# Mutating a minibinder against a Pseudonocardia YbaB/EbfC protein

The target is a YbaB/EbfC family nucleoid-associated protein from Pseudonocardia.

Target sequence: MDGTEWLRDYQQRVAHIGQRAKQAQDALAGLTATASSASGVVTVTVNAAGALTRISFTEQSEELSRPRLAEAVLEASRKAHAEVARRSADALRPVVGGTATERYLTGQLPREPAAGSAEWEQQVRR

Starting binder: GRLRIRLERVTVRIDPDDGGFVRVRYEIVVESDDPNDPSLPELIALIVVALFRAEFPEPDAIRLRRISDNKYVATLVFPPPLD

Modelled complex:
């Protein structure tokens, strides 16, 4: 294989990677999960990146002490993060394929509360 | 948030005095126009690195660089072909 054919071959392989990356982006675009605390007083929505995009409270949440409300927020967040991790893995499976690639990416996907959970603990502690 | 994914080829010379052309560098730039979703560019860039590792098991280097909160560059470096 001469240098020109080698470069074309590598360019084609890298372009294929770019196409797969765009497919992954499309699969994750707009993907969210919503979950509530066991009592239903707190509801949280998380996107595929693990970012919290919405939080809402019922009027019944006003009856909770601040520590109990904080626990409800963390519970809803953990549920939403677990669900979005499952949905993200399912959405990416047909795009990335392959057991080795899938195992590597599974270790990198958001699955549980991250830095945002630490920030919430500060905000709700009393 | 919308990601831009751009494939760039960069030629790297190690020793021009020997007339040698020795390495080819490919970069995939992942950049988000939504700073409110800063971890998605990282997630996509990690997917790109995994795809590089699957397609090219023996390059000189595969790297992931964080340029900013919403911009990442995945890099693959090759020696020139031997044949």
């Amino acid at each position: 294989m001469d240098g020109t054919e080698w470069l074309r071959d590598y360019q084609q392989r890298v372009a294929h990677i770019g196409q797969r990356a765009k497919q992954a982006q499309d699969a994750l675009a707009g993907l969210t999960a919503t979950a509530s605390s066991a009592s239903g007083v707190v509801t949280v929505t998380v996107n595929a990146a693990g970012a919290l995009t919405r939080i809402s409270f019922t009027e019944q949440s006003e009856e909770l002490s601040r520590p109990r409300l904080a626990e409800a927020v963390l519970e809803a967040s953990r549920k939403a993060h677990a669900e979005v991790a499952r949905r993200s893995a399912d959405a990416l499976r047909p795009v990335v394929g392959g057991t080795a690639t899938e195992r590597y990416l599974t270790g990198q996907l958001p699955r549980e509360p991250a830095a945002g959970s630490a920030e919430w603990e500060q905000q709700v502690r009393r | 948030g919308r990601l831009r994914i751009r494939l760039e080829r960069v030629t790297v010379r190690i020793d021009p005095d020997d007339g040698g052309f020795v390495r080819v560098r490919y970069e995939i730039v992942v950049e988000s126009d939504d700073p409110n979703d800063p971890s998605l560019p990282e997630l996509i860039a990690l997917i790109v690195v995994a795809l590089f590792r699957a397609e090219f098991p023996e390059p000189d280097a595969i790297r992931l660089r964080r340029i900013s909160d919403n911009k990442y560059v995945a890099t693959l470096v090759f020696p020139p072909p031997l044949d």

All structures and binding effects described here are computed, not measured.

## 1. Binder positions 26, 39 and 53

The first mutant changes tyrosine 26 to phenylalanine, serine 39 to aspartate and arginine 53 to proline. Tyr26 packs against target Tyr10 and Val14, Ser39 grazes target Ala49, and Arg53 has no steady partner. Computed binding goes down sharply, with no reliable pose, so the starting binder remains the working design. Proline may disrupt the binder's helix, though the lost tyrosine hydroxyl could also matter.

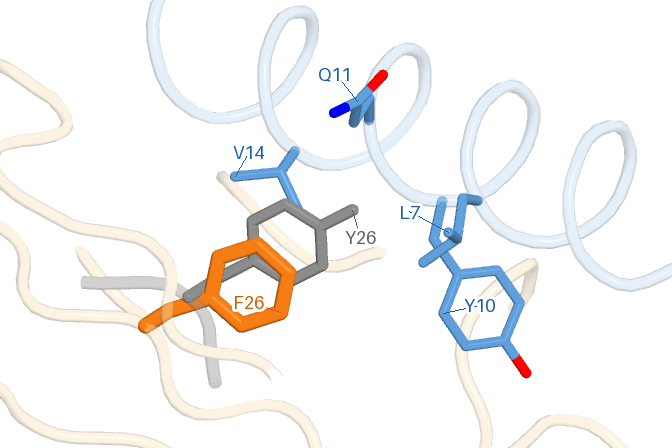
Tyrosine 26 to phenylalanine, overlaid on the earlier pose near target Tyr10 and Val14, with the old side chain gray, the new one orange and target residues blue. In every panel, a dashed line is a polar contact in that particular model; the text follows the consensus of the predictions, so the two can differ.

## 2. Binder positions 28 and 56

Isoleucine 28 to tyrosine is paired with phenylalanine 56 to tryptophan. Ile28 makes no lasting contact, whereas Phe56 lies against target Tyr10, Arg13, Val14 and Ile17. The mutant is far inferior by the score and cannot be placed with confidence. Both side chains grow, and tryptophan may overfill a site that phenylalanine already fits.

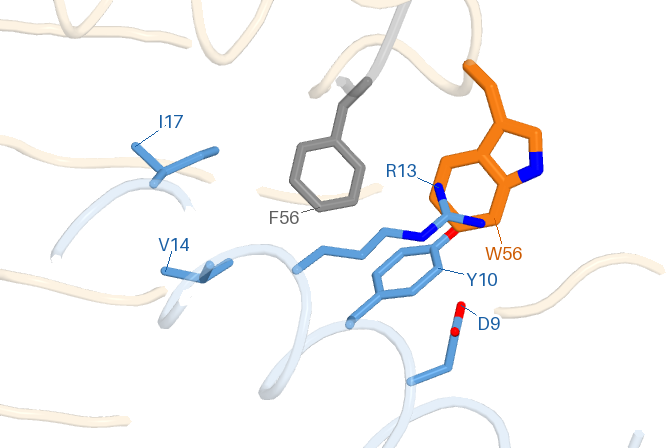
Phenylalanine 56 to tryptophan, overlaid on the earlier pose near target Tyr10, Arg13, Val14 and Ile17.

## 3. Binder positions 26, 47 and 50

The mutations are tyrosine 26 to tryptophan, isoleucine 47 to asparagine and alanine 50 to valine. Tyr26 covers target Tyr10 and Val14; on the binder's helix, Ile47 meets target Ala24, Leu92 and Leu105, and Ala50 meets target Thr101, Tyr104 and Leu105. Computed binding goes down, and the pose is uncertain. A polar asparagine among nonpolar neighbors is one plausible cost.

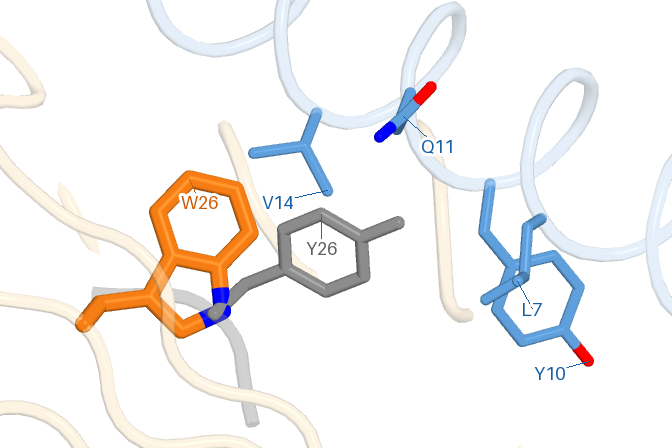
Tyrosine 26 to tryptophan, overlaid on the earlier pose near target Tyr10, Gln11 and Val14.

## 4. Binder positions 3 and 81

This mutant carries leucine 3 to tyrosine and proline 81 to leucine. Leu3 touches target Gln25 and hydrogen-bonds to it through the backbone, while Pro81 rests on target Trp6. By the score it is inferior, and no dependable pose emerges. Proline rings stack well on aromatic side chains, an arrangement that leucine may not reproduce.

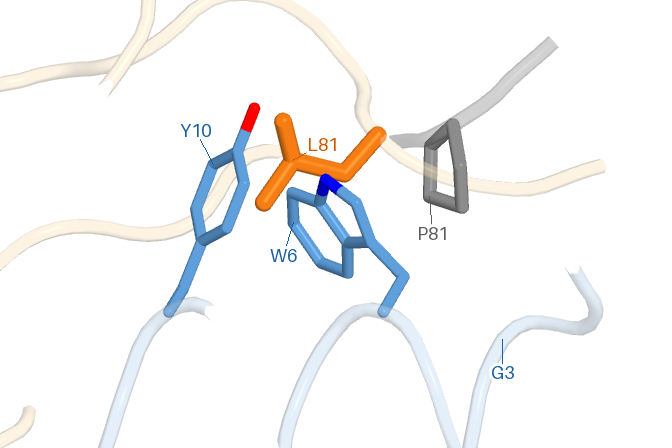
Proline 81 to leucine, overlaid on the earlier pose near target Trp6 and Tyr10.

## 5. Binder positions 9 and 78

Two strand residues change: arginine 9 to leucine and phenylalanine 78 to leucine. Arg9 has no regular partner, and Phe78 only brushes target Tyr10. Computed binding goes up markedly, and this becomes the working design. In a shifted pose, Leu78 packs against target Tyr10, Leu9 grazes target Gln11, and binder Val22 reaches target Trp6. The smaller leucine may seat better against the tyrosine, though either mutation could contribute.

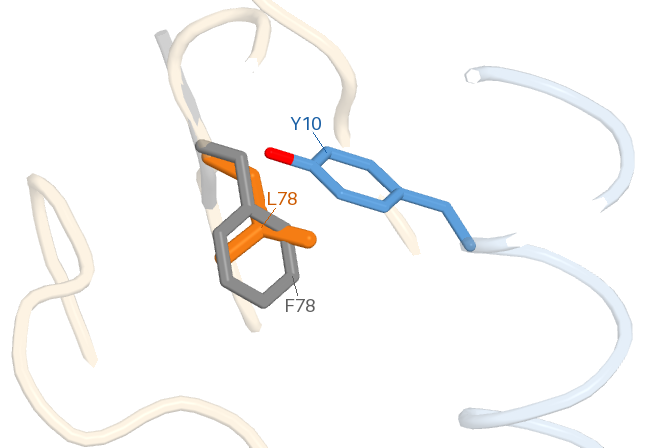
Phenylalanine 78 to leucine beside target Tyr10, with the old binder overlaid on the new pose.

## 6. Binder positions 52 and 78

Phenylalanine 52 to alanine accompanies leucine 78 to asparagine. The original side chains contact target Ile17 and Tyr10, respectively. The result is far inferior by the score, without a trustworthy pose. Both mutations remove nonpolar surface, and asparagine is probably a poor substitute against the tyrosine ring.

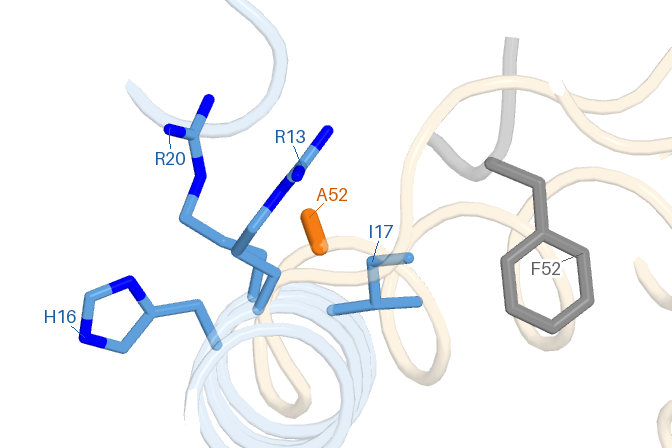
Phenylalanine 52 to alanine, overlaid on the earlier pose near target Arg13, Ile17 and Arg20.

## 7. Binder positions 78 and 81

Here the mutations are leucine 78 to phenylalanine and proline 81 to glutamate. Both current residues touch target Tyr10, and Pro81 also touches target Trp6. Computed binding goes down. Phe78 makes only marginal contact and Glu81 none that persists. The binder shifts and gains contacts elsewhere, including a hydrogen bond from its Asp37 to target Asn47, but these apparently do not replace the packing on the two aromatic rings.

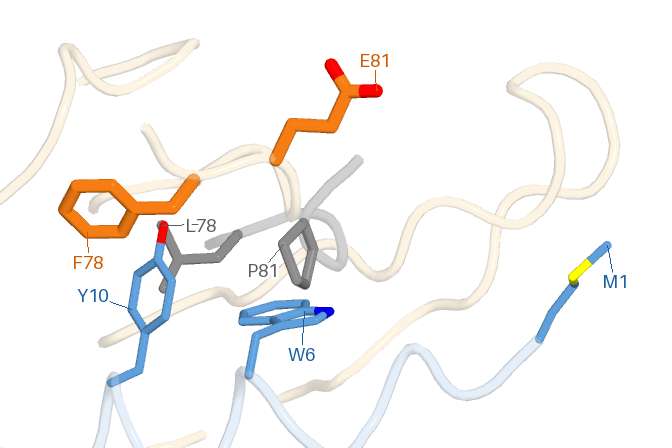
Proline 81 to glutamate and leucine 78 to phenylalanine, with target Trp6 and Tyr10.

## 8. Binder positions 55 and 61

Glutamate 55 to isoleucine is combined with alanine 61 to glutamate. Glu55 forms a salt bridge and a backbone hydrogen bond with target Arg13, and packs against it and target Ile17; Ala61 has no steady contact. The mutant scores as far inferior, and its placement is unresolved. Isoleucine cannot pair with the arginine's charge, which likely contributes.

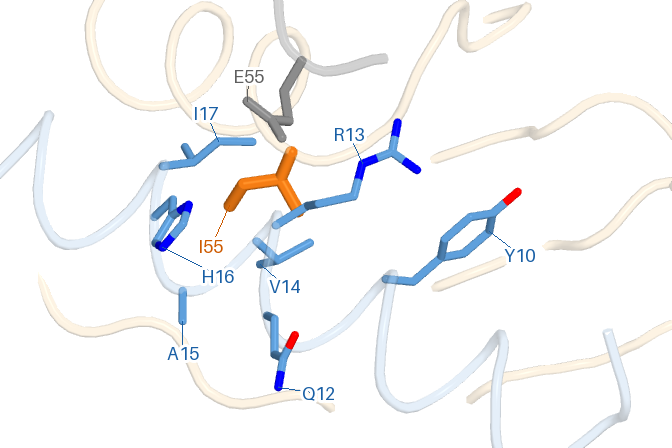
Glutamate 55 to isoleucine, overlaid on the earlier pose near target Arg13 and Ile17.

## 9. Binder positions 46 and 63

This mutant has leucine 46 to glutamine and arginine 63 to glutamate. Leu46 lacks a consistent partner, and Arg63 just reaches target Glu119. Computed binding drops steeply, leaving no convincing pose. Such sparse contacts explain little, although repulsion between the two glutamates or a less stable binder fold is possible.

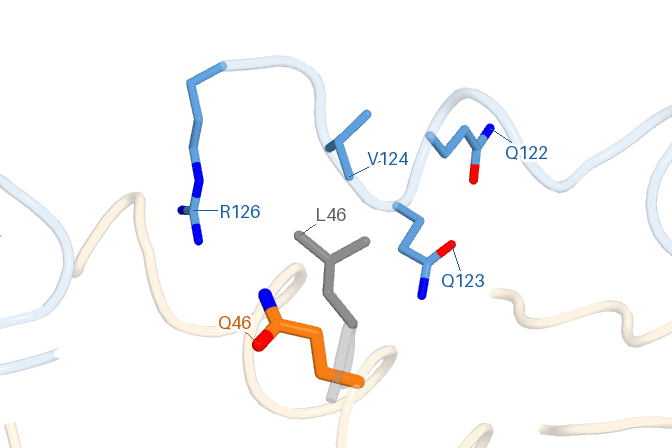
Leucine 46 to glutamine, overlaid on the earlier pose near target Gln122, Gln123, Val124 and Arg126.

## 10. Binder positions 43, 52 and 62

The mutations are leucine 43 to glutamate, phenylalanine 52 to alanine and isoleucine 62 to leucine. Leu43 contacts target Leu28, Ala48 and Ala49, Phe52 contacts target Ile17, and Ile62 skims target Glu119. Computed binding is essentially unchanged, and the working design stays.

Glu43 keeps only target Ala49, Ala52 scarcely reaches target Ile17, and Leu62 loses contact. The shifted pose may compensate: binder Glu42 forms a salt bridge with target Arg111, while binder Ile28 and Leu46 meet target Val14 and Tyr104. Alanine 52 is tolerated here, which points toward Asn78 as the larger problem in mutant 6.

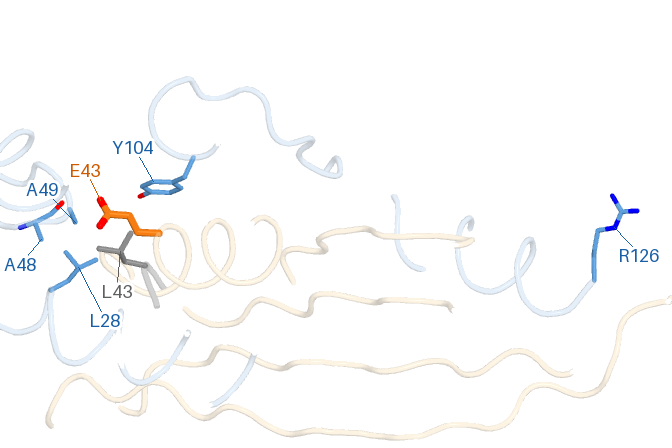
Leucine 43 to glutamate, with target Leu28, Ala48 and Ala49.

## 11. Binder positions 50 and 78

Alanine 50 to leucine comes with leucine 78 to phenylalanine. Ala50 now lightly touches target Ala100, and Leu78 sits against target Tyr10. By the score, the mutant is far inferior. Leu50 packs on target Thr101 and Phe78 retains Tyr10, but the pose moves and binder Leu43 leaves target Ala48. The contacts give no clear explanation, though both mutants restoring Phe78 fare worse.

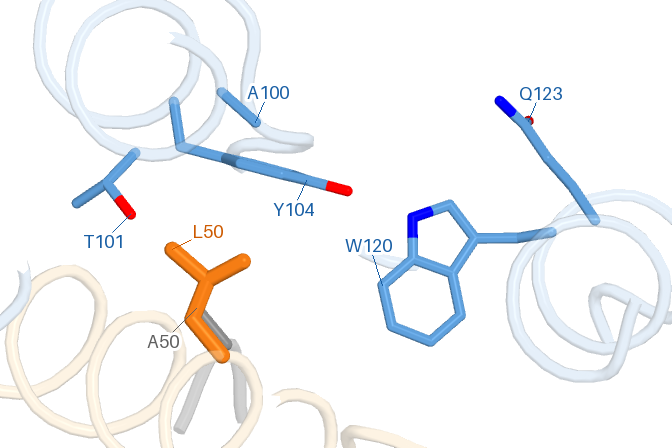
Alanine 50 to leucine, with target Ala100, Thr101 and Tyr104.

## 12. Binder positions 7 and 44

This mutant combines leucine 7 to lysine with isoleucine 44 to valine. Leu7 lies on target Val14 and Ala15, and Ile44 on target Ala24 and Gln25. Computed binding goes down a long way, and no pose is well supported. A charge on the first nonpolar patch and a shorter side chain at the second could both weaken packing.

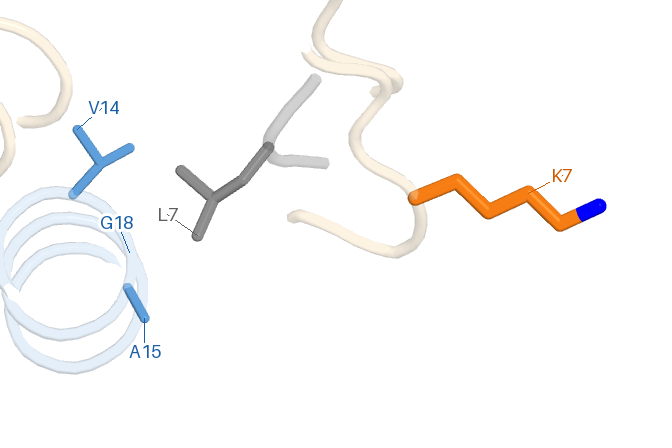
Leucine 7 to lysine, overlaid on the earlier pose near target Val14, Ala15 and Gly18.

## 13. Binder positions 39, 50 and 82

The mutations are serine 39 to aspartate, alanine 50 to leucine and leucine 82 to proline. Ser39 grazes target Asn47 and Ala49, Ala50 grazes target Ala100, and Leu82 has no stable contact. The mutant is superior by the score and becomes the working design.

Asp39 and Leu50 only brush target Ala49 and Thr101, and Pro82 remains without a partner. As the pose shifts, binder Phe21 gains target Trp6 and Leu7, while binder Val22 loses Trp6 and binder Leu43 loses target Ala48. The benefit may therefore be indirect. Asp39 and Leu50 each appeared in an inferior mutant earlier, showing how a combination can obscure its parts.

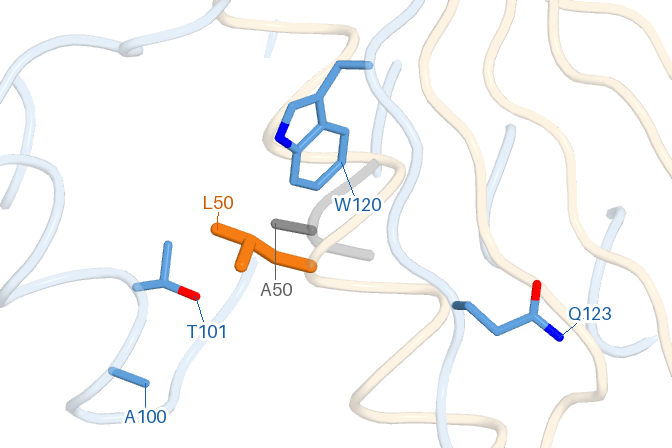
Alanine 50 to leucine, with target Ala100, Thr101 and Trp120.

## 14. Binder positions 39 and 66

Aspartate 39 to proline is tested with arginine 66 to glutamine. Asp39 lightly contacts target Ala49, as Arg66 does target Pro113 and Ala114. Computed binding goes down. Pro39 keeps its light contact, Gln66 has none, and binder Phe21 loses target Trp6 and Leu7. That lost packing may matter, but its link to either mutation is unclear.

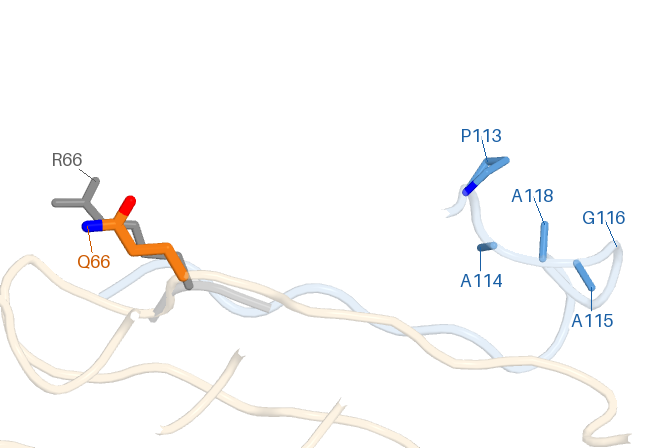
Arginine 66 to glutamine, with target Pro113, Ala114 and Ala115.

## 15. Binder positions 3 and 5

The binder's first strand receives leucine 3 to arginine and isoleucine 5 to valine. Leu3 is barely in reach of target Gln25, while Ile5 packs against it. Computed binding goes up, and both mutations enter the working design.

Arg3 now lies along target Gln25 and Ala29, and Val5 fits against target Gly18, Ala21 and Lys22. A compact valine may let the strand approach these small glycine and alanine residues, while arginine supplies reach. With the shift, binder Ile28, Leu40 and Leu50 gain target Ile17, Ala29 and Leu105, respectively, although contacts with target Ala24, Leu28 and Ala49 are lost.

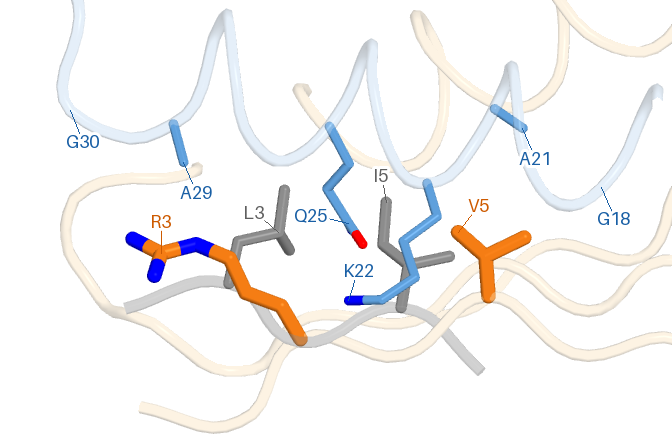
Isoleucine 5 to valine and leucine 3 to arginine near target Gly18, Ala21, Gln25 and Ala29, with the old binder overlaid on the new pose.

## 16. Binder positions 4 and 61

Arginine 4 to serine is paired with alanine 61 to aspartate. Arg4 skims target Gln25, and Ala61 has no regular partner. The score places this mutant as inferior. Neither position changes its contacts, but the first strand slides: binder Arg3 loses target Gln25 and Ala29, and binder Val5 loses target Gly18 and gains Gln25. The effect seems indirect, and both mutants with an acidic residue 61 fare worse.

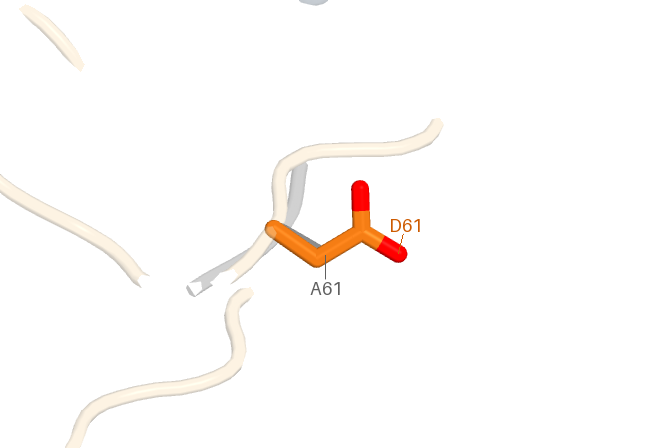
Alanine 61 to aspartate, with the old binder overlaid on the new pose and no target residue close enough to draw.

## 17. Binder positions 49 and 59

The mutations are valine 49 to phenylalanine and proline 59 to alanine, neither residue having a steady target contact. Computed binding goes down. Phe49 reaches target Trp120 and Glu121, and Ala59 grazes target Val124. However, the pose moves, and binder Val5 loses target Gly18 and Lys22 while binder Leu7 loses target Ala15. The added contacts apparently do not repay this disturbance.

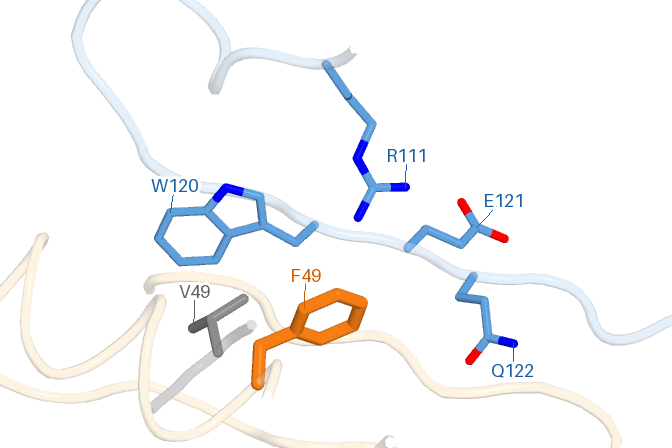
Valine 49 to phenylalanine, with target Arg111, Trp120 and Glu121.

## 18. Binder positions 51, 53 and 62

This mutant carries leucine 51 to phenylalanine, arginine 53 to valine and isoleucine 62 to valine. Leu51 contacts target Ile17, Arg53 has no lasting partner, and Ile62 brushes target Trp120. It is far inferior by the score. Phe51 adds target Arg20, Ala21 and Val96, while both valines leave their contacts unchanged. Binder Val5 loses target Gly18, Ala21 and Lys22, suggesting that the ring pushes the binder out of position.

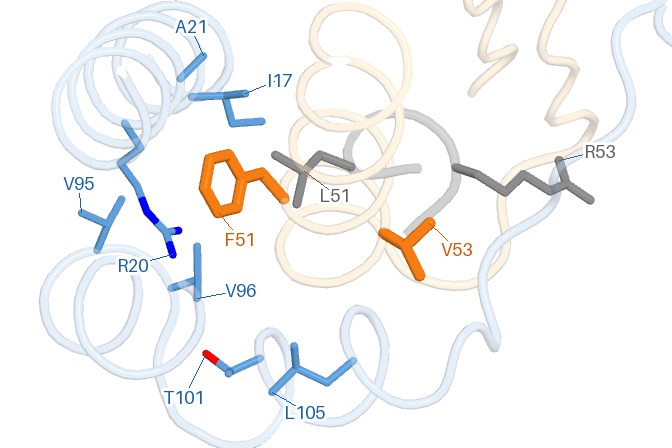
Leucine 51 to phenylalanine and arginine 53 to valine, with target Ile17, Arg20, Ala21 and Val96.

## 19. Binder positions 51 and 65

Leucine 51 to methionine accompanies arginine 65 to glutamate. Leu51 rests on target Ile17, and Arg65 lightly touches target Trp120. Computed binding falls substantially. Glu65 loses contact, while Met51 reaches the same target residues as Phe51 did. The pose shifts again, separating binder Val5, Leu7 and Val24 from target Gly18, Ala15 and Trp6. A longer side chain at 51 may disturb the fit, though neither mutant isolates it.

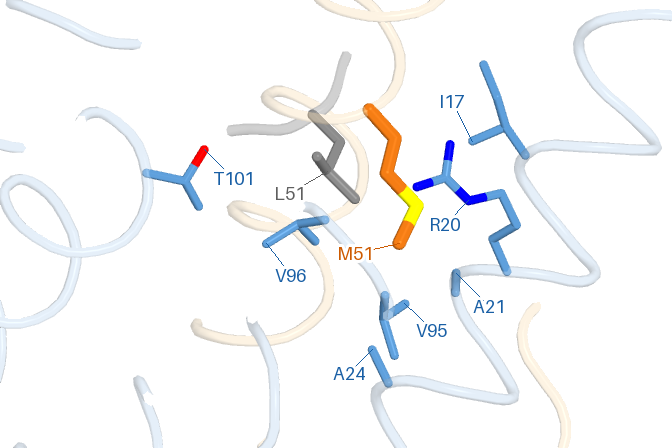
Leucine 51 to methionine, with target Ile17, Arg20, Ala21 and Val96.

## The resulting design and what the target favors

Mutant 15 is the best design, far superior to the start by the score and with a confidently predicted interface. It retains Leu9 and Leu78 from mutant 5, Asp39, Leu50 and Pro82 from mutant 13, and its own Arg3 and Val5.

Final binder: GRRRVRLELVTVRIDPDDGGFVRVRYEIVVESDDPNDPDLPELIALIVVLLFRAEFPEPDAIRLRRISDNKYVATLVLPPPPD

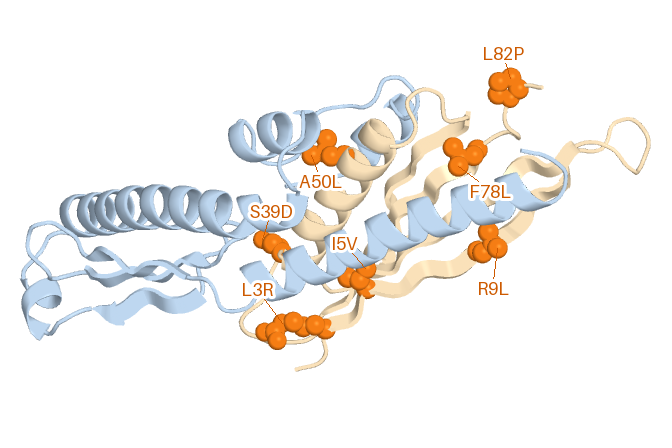
The final complex, with the target pale blue, the binder pale orange and side chains that differ from the start as orange spheres.

The predictions favor mainly nonpolar coverage of the target's helical stretch from Trp6 to Leu28. Binder Val24, Leu78, Pro80 and Pro81 cover target Trp6 and Tyr10, with leucine preferred to phenylalanine or asparagine at 78. The aromatic binder residues Tyr26 and Phe56 meet target Tyr10 and Val14, and the aliphatic Ile28 and Leu51 meet target Ile17. Further along, the models favor a compact Val5 and a long Arg3 on the binder's first strand. Nonpolar binder residues Leu40, Ile44, Ile47 and Leu50 extend the interface to target Leu28, Ala24, Leu92 and Leu105, respectively.

Polar contacts are more selective. They include an acidic binder Glu55 opposite target Arg13, and a hydrogen bond from binder Tyr26 to the backbone of target Gln11.

Because every mutation was tested in combination, the cautions are inferences. The predictions disfavor polar or charged replacements at binder positions 7, 47, 78 and 81, bulkier or longer residues at 26, 51 and 56, and loss of the acid at 55. They also disfavor extra contacts that come at the cost of the first strand's fit against the target helix.